# Mutating an antibody against a DUF6194 domain-containing protein

The starting design is an antibody Fv, a pair of heavy-chain and light-chain variable domains, set against a DUF6194 domain-containing protein. Every structure and outcome here is a model's prediction, plausible but unverified by experiment.

Target sequence: MTIAEIITMLQELDGTLVWRPGPGDGSPEIAWGDVFCYYAPDQVVPATGQPFATIVVKDYPGDDRSRLDRPDTFRVNVAAGRQEFIDRLGRQPRDAEPPGTDPSRSDTVMAHPVYGELGWLAVVNPGRRTEADVRALIRKAHSSARNRWQRRTVPRH

Starting design: VH: EVQLVQSGAEVKKPGESLKISCKGSGYTFTDYSVGWVRQMPGKGLEWMGMIRAQYDRKYYSEKFKVQVTISADKSISTAYLQWSSLKASDTAMYYCARSEKGQTGELDYWGQGTLVTVSS VL: DIVMTQTPLSLSVTPGQPASISCRSSQSLLNILDQLALHWYLQKPGQSPQLLIYEASKRASGVPDRFSGSGSGTDFTLKISRVEAEDVGVYYCMQFWDDPATFGQGTKVEIK

Numbering runs sequentially along each chain and follows no antibody scheme. The light-chain loop CDR-L1 lies against a largely aromatic patch that includes target F36, Y115 and W120, while CDR-L3 reaches target T48, Q50, R148 and R152. On the heavy-chain side, Y55 rests on target V44, and R57 forms a salt bridge with target D42. Each mutant is built on the best design so far, the incumbent, and compared with it.

Mutant 1. Heavy-chain M50→L changes a CDR-H2 methionine that grazes target A47 and T48. By the model, the mutant is less likely to bind, so methionine stays. No reliable complex emerges, and such faint original contacts do little to explain why.

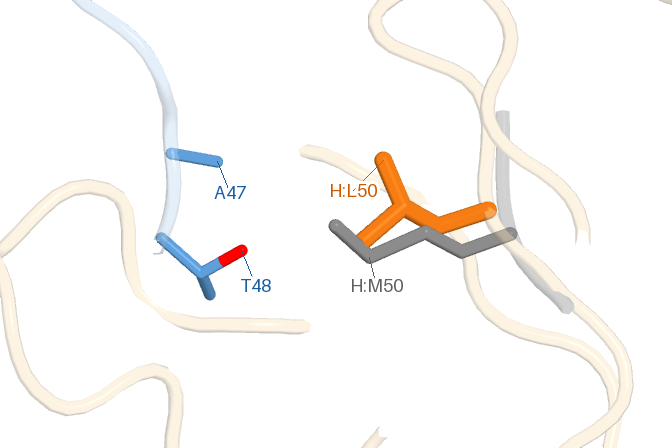
Heavy-chain M50→L near target A47 and T48, with the old side chain gray, the new one orange and target residues blue. In every panel, a dashed line is a polar contact in that particular model; the discussion ignores those that don't recur across predictions.

Mutant 2. Light-chain D98→P replaces a CDR-L3 aspartate that forms a salt bridge with target R148. The model rates binding as less likely and cannot place the antibody with confidence. Proline removes the charge and restricts the backbone, either of which could be responsible.

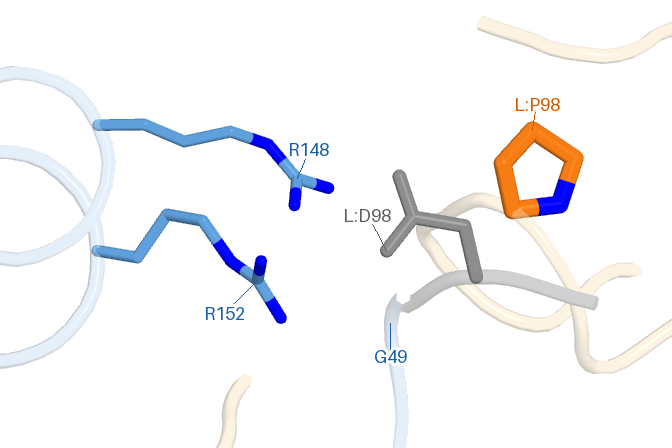
Light-chain D98→P, laid onto the incumbent's pose, with target G49, R148 and R152.

Mutant 3. Light-chain Q27→M alters a CDR-L1 glutamine resting against target L118. This mutant comes out less likely to bind, and its position on the target is uncertain. Methionine would seem a natural neighbor for leucine, so that contact does not account for the loss.

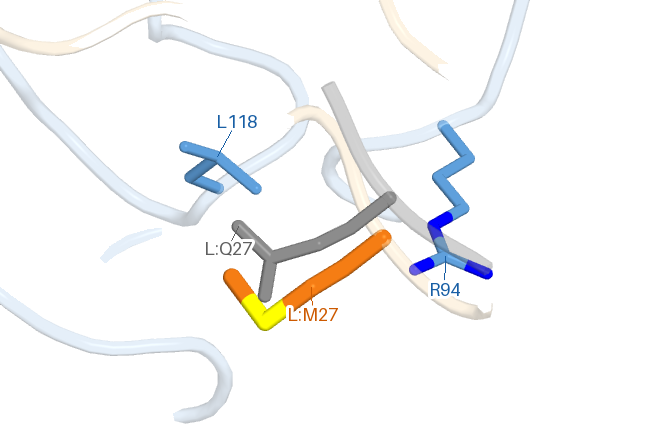
Light-chain Q27→M beside target R94 and L118.

Mutant 4. Light-chain F96→S swaps out a CDR-L3 ring that leans on target T48. Predicted binding becomes less likely, with no dependable arrangement of the partners. Serine is probably too small and polar to cover the threonine as phenylalanine does.

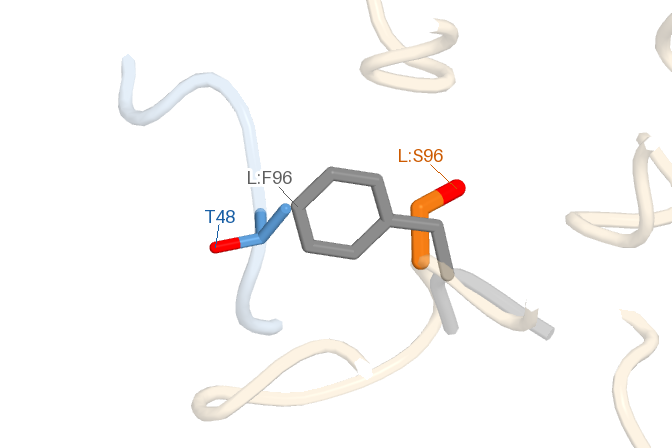
Light-chain F96→S next to target T48.

Mutant 5. Heavy-chain R52→Y puts an aromatic ring in CDR-H2, where arginine only brushes target V44 and V45. The model judges it less likely to bind. It offers no trustworthy structure, and the arginine's marginal contacts leave the cause unclear.

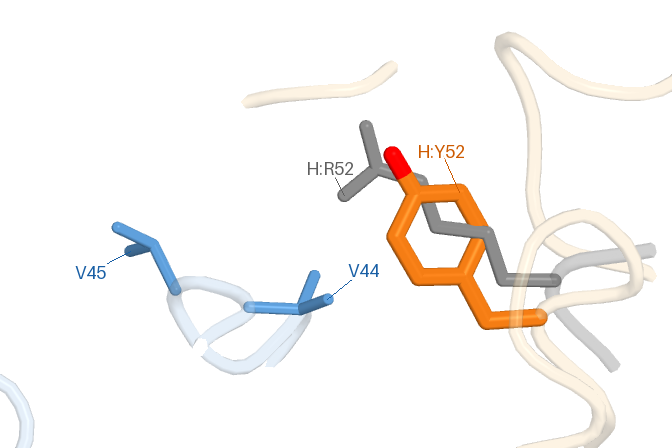
Heavy-chain R52→Y near target V44 and V45.

Mutant 6. Heavy-chain R52→L trades the same arginine, with its light touch on target V44 and V45, for a smaller hydrophobic residue. Binding is again less likely by the model, and the docking is unresolved. Offering the valines a nonpolar neighbor is apparently not enough in this sequence.

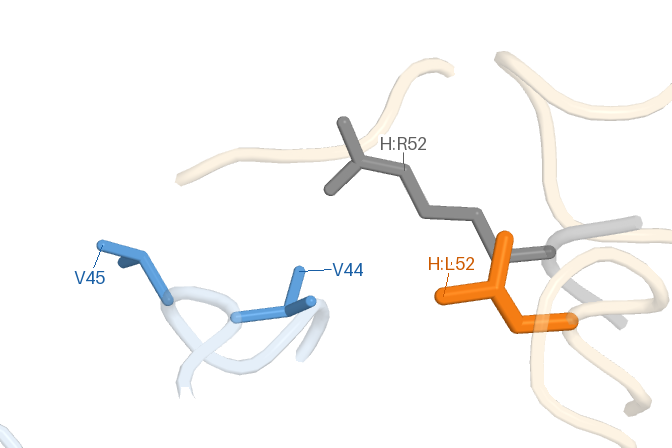
Heavy-chain R52→L near target V44 and V45.

Mutant 7. Heavy-chain Y59→F comes together with light-chain L33→V. The tyrosine skims target P46, A47, T48 and R152, while the leucine sits against target P28 and F36. The pair is predicted less likely to bind, leaving the starting design as incumbent. No clear binding mode appears. Valine may fall short of its hydrophobic partners, or the tyrosine hydroxyl may matter, but the effects cannot be separated.

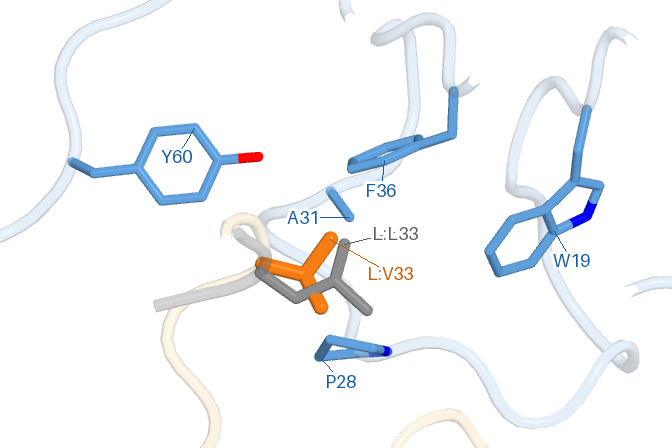
Light-chain L33→V among target W19, P28, A31, F36 and Y60.

Mutant 8. Light-chain I32→L reshapes a CDR-L1 residue nestled among target F36, P51, T54, Y115 and W120, with backbone hydrogen bonds to target Q50 and Y115. The model finds this mutant far more likely to bind, and it becomes the incumbent. Leucine keeps the bond to target Q50 and fits against Q50, P51, Y115 and W120. Nearby, light-chain L33 gains contact with target A31, and light-chain Q35 with target P28. Moving the side chain's branch one carbon outward probably lets the loop settle better on the aromatic patch.

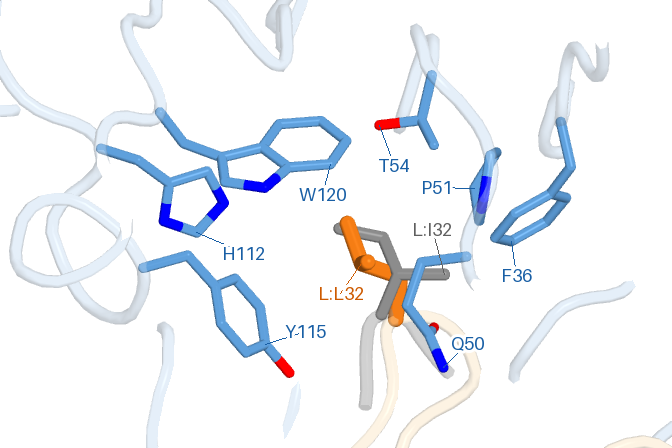
Light-chain I32→L among target F36, Q50, P51, T54, Y115 and W120.

Mutant 9. Heavy-chain R52→M replaces an arginine that now just grazes target V44. The predicted chance of binding is essentially unchanged, so the incumbent keeps arginine. Methionine lies against target A47, and the even result suggests that the positive charge is dispensable here.

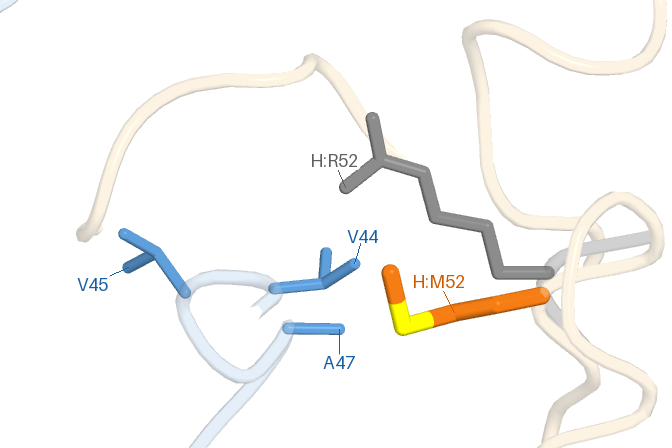
Heavy-chain R52→M with target V44, V45 and A47.

Mutant 10. Heavy-chain Q103→F is paired with light-chain L32→S. The CDR-H3 glutamine rests on target W19, and the leucine sits among target Q50, P51, Y115 and W120. Together they make binding far less likely in the model, and both are dropped. Phenylalanine contacts target W19 and S27. Serine touches target F36 and P51 and hydrogen-bonds to Q50 and, through backbone, Y115. Its packing against target Y115 and W120 is gone, however, and light-chain L33 loses target A31. Poorer hydrophobic filling is a plausible cause, though the phenylalanine may contribute.

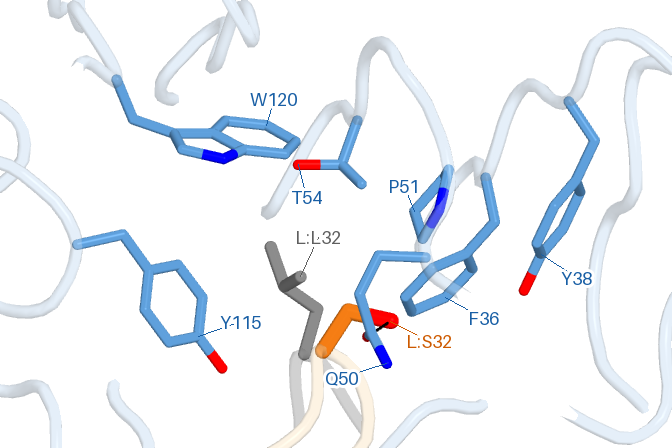
Light-chain L32→S among target F36, Q50, P51, Y115 and W120.

Mutant 11. Heavy-chain R57→K and light-chain D99→P alter two charged residues. The arginine pairs with target D42. The aspartate forms salt bridges with target R148 and R152, and has packing contacts and backbone hydrogen bonds with target T48 and R152. By the model, this mutant is far less likely to bind. The antibody shifts, leaving lysine without a steady partner and proline against target R70. Losing charge pairs on both chains probably unseats it, although neither mutation is tested alone.

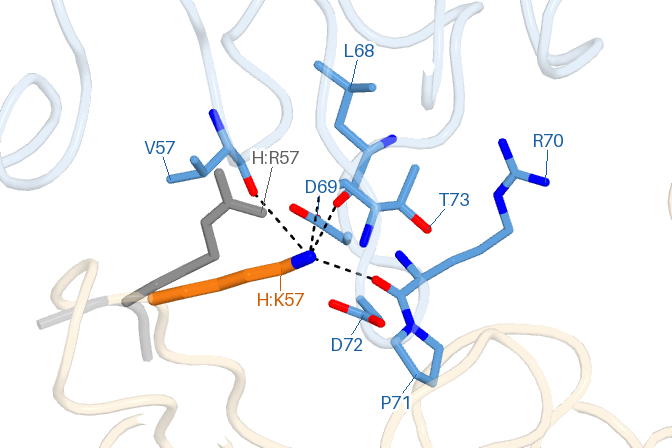
Heavy-chain R57→K, with the incumbent laid onto the new pose, and target L68, D69, R70, P71 and D72.

Mutant 12. Heavy-chain S99→L enlarges a CDR-H3 residue that has no lasting contact with the target. The result is more likely to bind, the model predicts, and takes over as incumbent. Leucine only brushes target T48, but heavy-chain R57 now reaches target T153 and light-chain L32 meets target T54. The benefit may be indirect, with the added bulk adjusting how the loops sit.

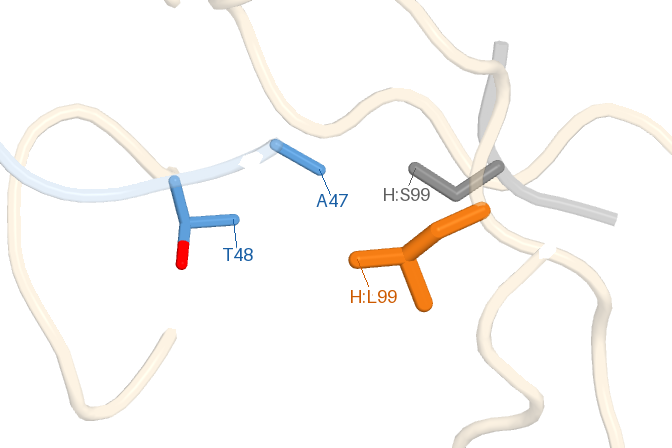
Heavy-chain S99→L near target A47 and T48.

Mutant 13. Heavy-chain G105→D adds an acidic side chain where CDR-H3 lightly touches target A47 and T48. Modelled binding is far less likely, and no credible complex results. There may be too little room for a side chain, or the loop may need a backbone shape that favors glycine.

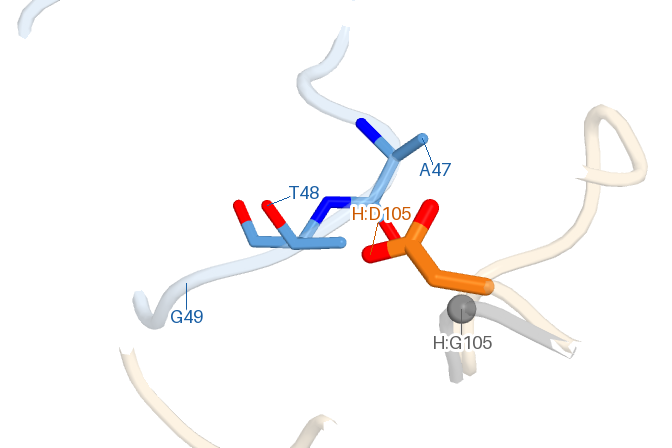
Heavy-chain G105→D, laid onto the incumbent's pose, with target A47, T48 and G49.

Mutant 14. Light-chain D98→K reverses the charge of the aspartate paired with target R148. The model considers the mutant far less likely to bind and finds no convincing placement. Lysine would be expected to repel the arginine. Since proline also fares poorly here, the lost salt bridge is the simplest shared explanation.

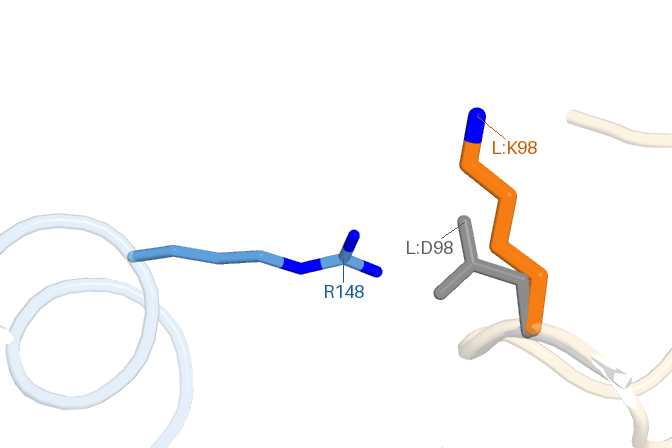
Light-chain D98→K, laid onto the incumbent's pose, with target R148.

Mutant 15. Heavy-chain R52→L is combined with heavy-chain E100→S. The arginine makes glancing contact with target V44, as the CDR-H3 glutamate does with target A47. This mutant is more likely to bind by the model and becomes the incumbent. Leucine has no stable target contact and serine still skims target A47, but heavy-chain G105 gains a backbone-to-backbone hydrogen bond with that alanine. Smaller, uncharged side chains may let CDR-H3 align better. Heavy-chain R52→L alone is unfavorable in the starting design, so its effect may depend on the surrounding sequence, and neither mutation can claim the gain.

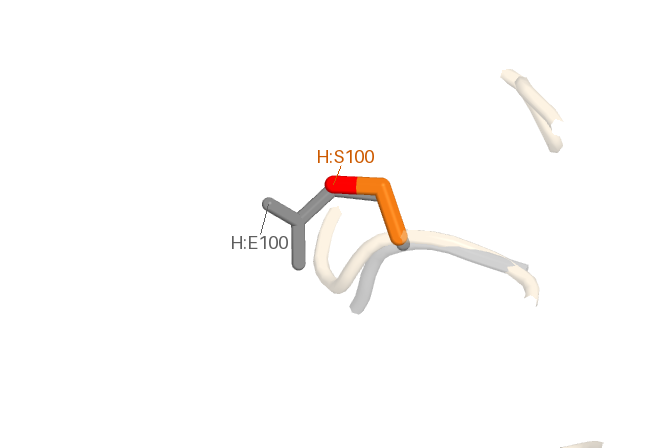
Heavy-chain E100→S, with no target residue near enough to be drawn.

Mutant 15 is the best design overall and is predicted to be far more likely to bind than the start, with a confidently modelled interface. It carries light-chain I32→L and heavy-chain R52→L, S99→L and E100→S.

Final design: VH: EVQLVQSGAEVKKPGESLKISCKGSGYTFTDYSVGWVRQMPGKGLEWMGMILAQYDRKYYSEKFKVQVTISADKSISTAYLQWSSLKASDTAMYYCARLSKGQTGELDYWGQGTLVTVSS VL: DIVMTQTPLSLSVTPGQPASISCRSSQSLLNLLDQLALHWYLQKPGQSPQLLIYEASKRASGVPDRFSGSGSGTDFTLKISRVEAEDVGVYYCMQFWDDPATFGQGTKVEIK

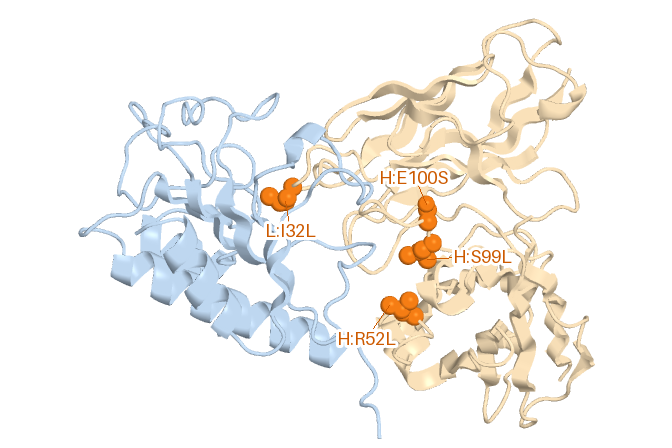
The whole final complex, with the target pale blue, the antibody pale orange and side chains that differ from the start as orange spheres.

For this target, the predictions favor a well-shaped hydrophobic CDR-L1. At light-chain 32, leucine suits the patch around target F36, P51, Y115 and W120 far better than isoleucine, and light-chain L33 extends the contact toward target W19, P28 and A31. In CDR-L3, the aromatic light-chain F96 and W97 cover target T48, Q50 and L118.

They also favor matched charges, with acidic light-chain D98 and D99 facing target R148 and R152, and heavy-chain R57 facing target D42. Near target A47 and T48, the preferred heavy-chain set is uncharged: M50, L99, S100 and G105, whose backbone supplies a hydrogen bond.

The model disfavors removing the acid at light-chain 98, shrinking light-chain F96 to serine and putting aspartate at heavy-chain 105. Smaller residues at light-chain 32 and 33 also look risky, though that evidence comes only from double mutants. Even mild swaps such as heavy-chain M50→L and light-chain Q27→M lower the predicted chance of binding in the starting design, so a modest contact should not be taken as freedom to change a position.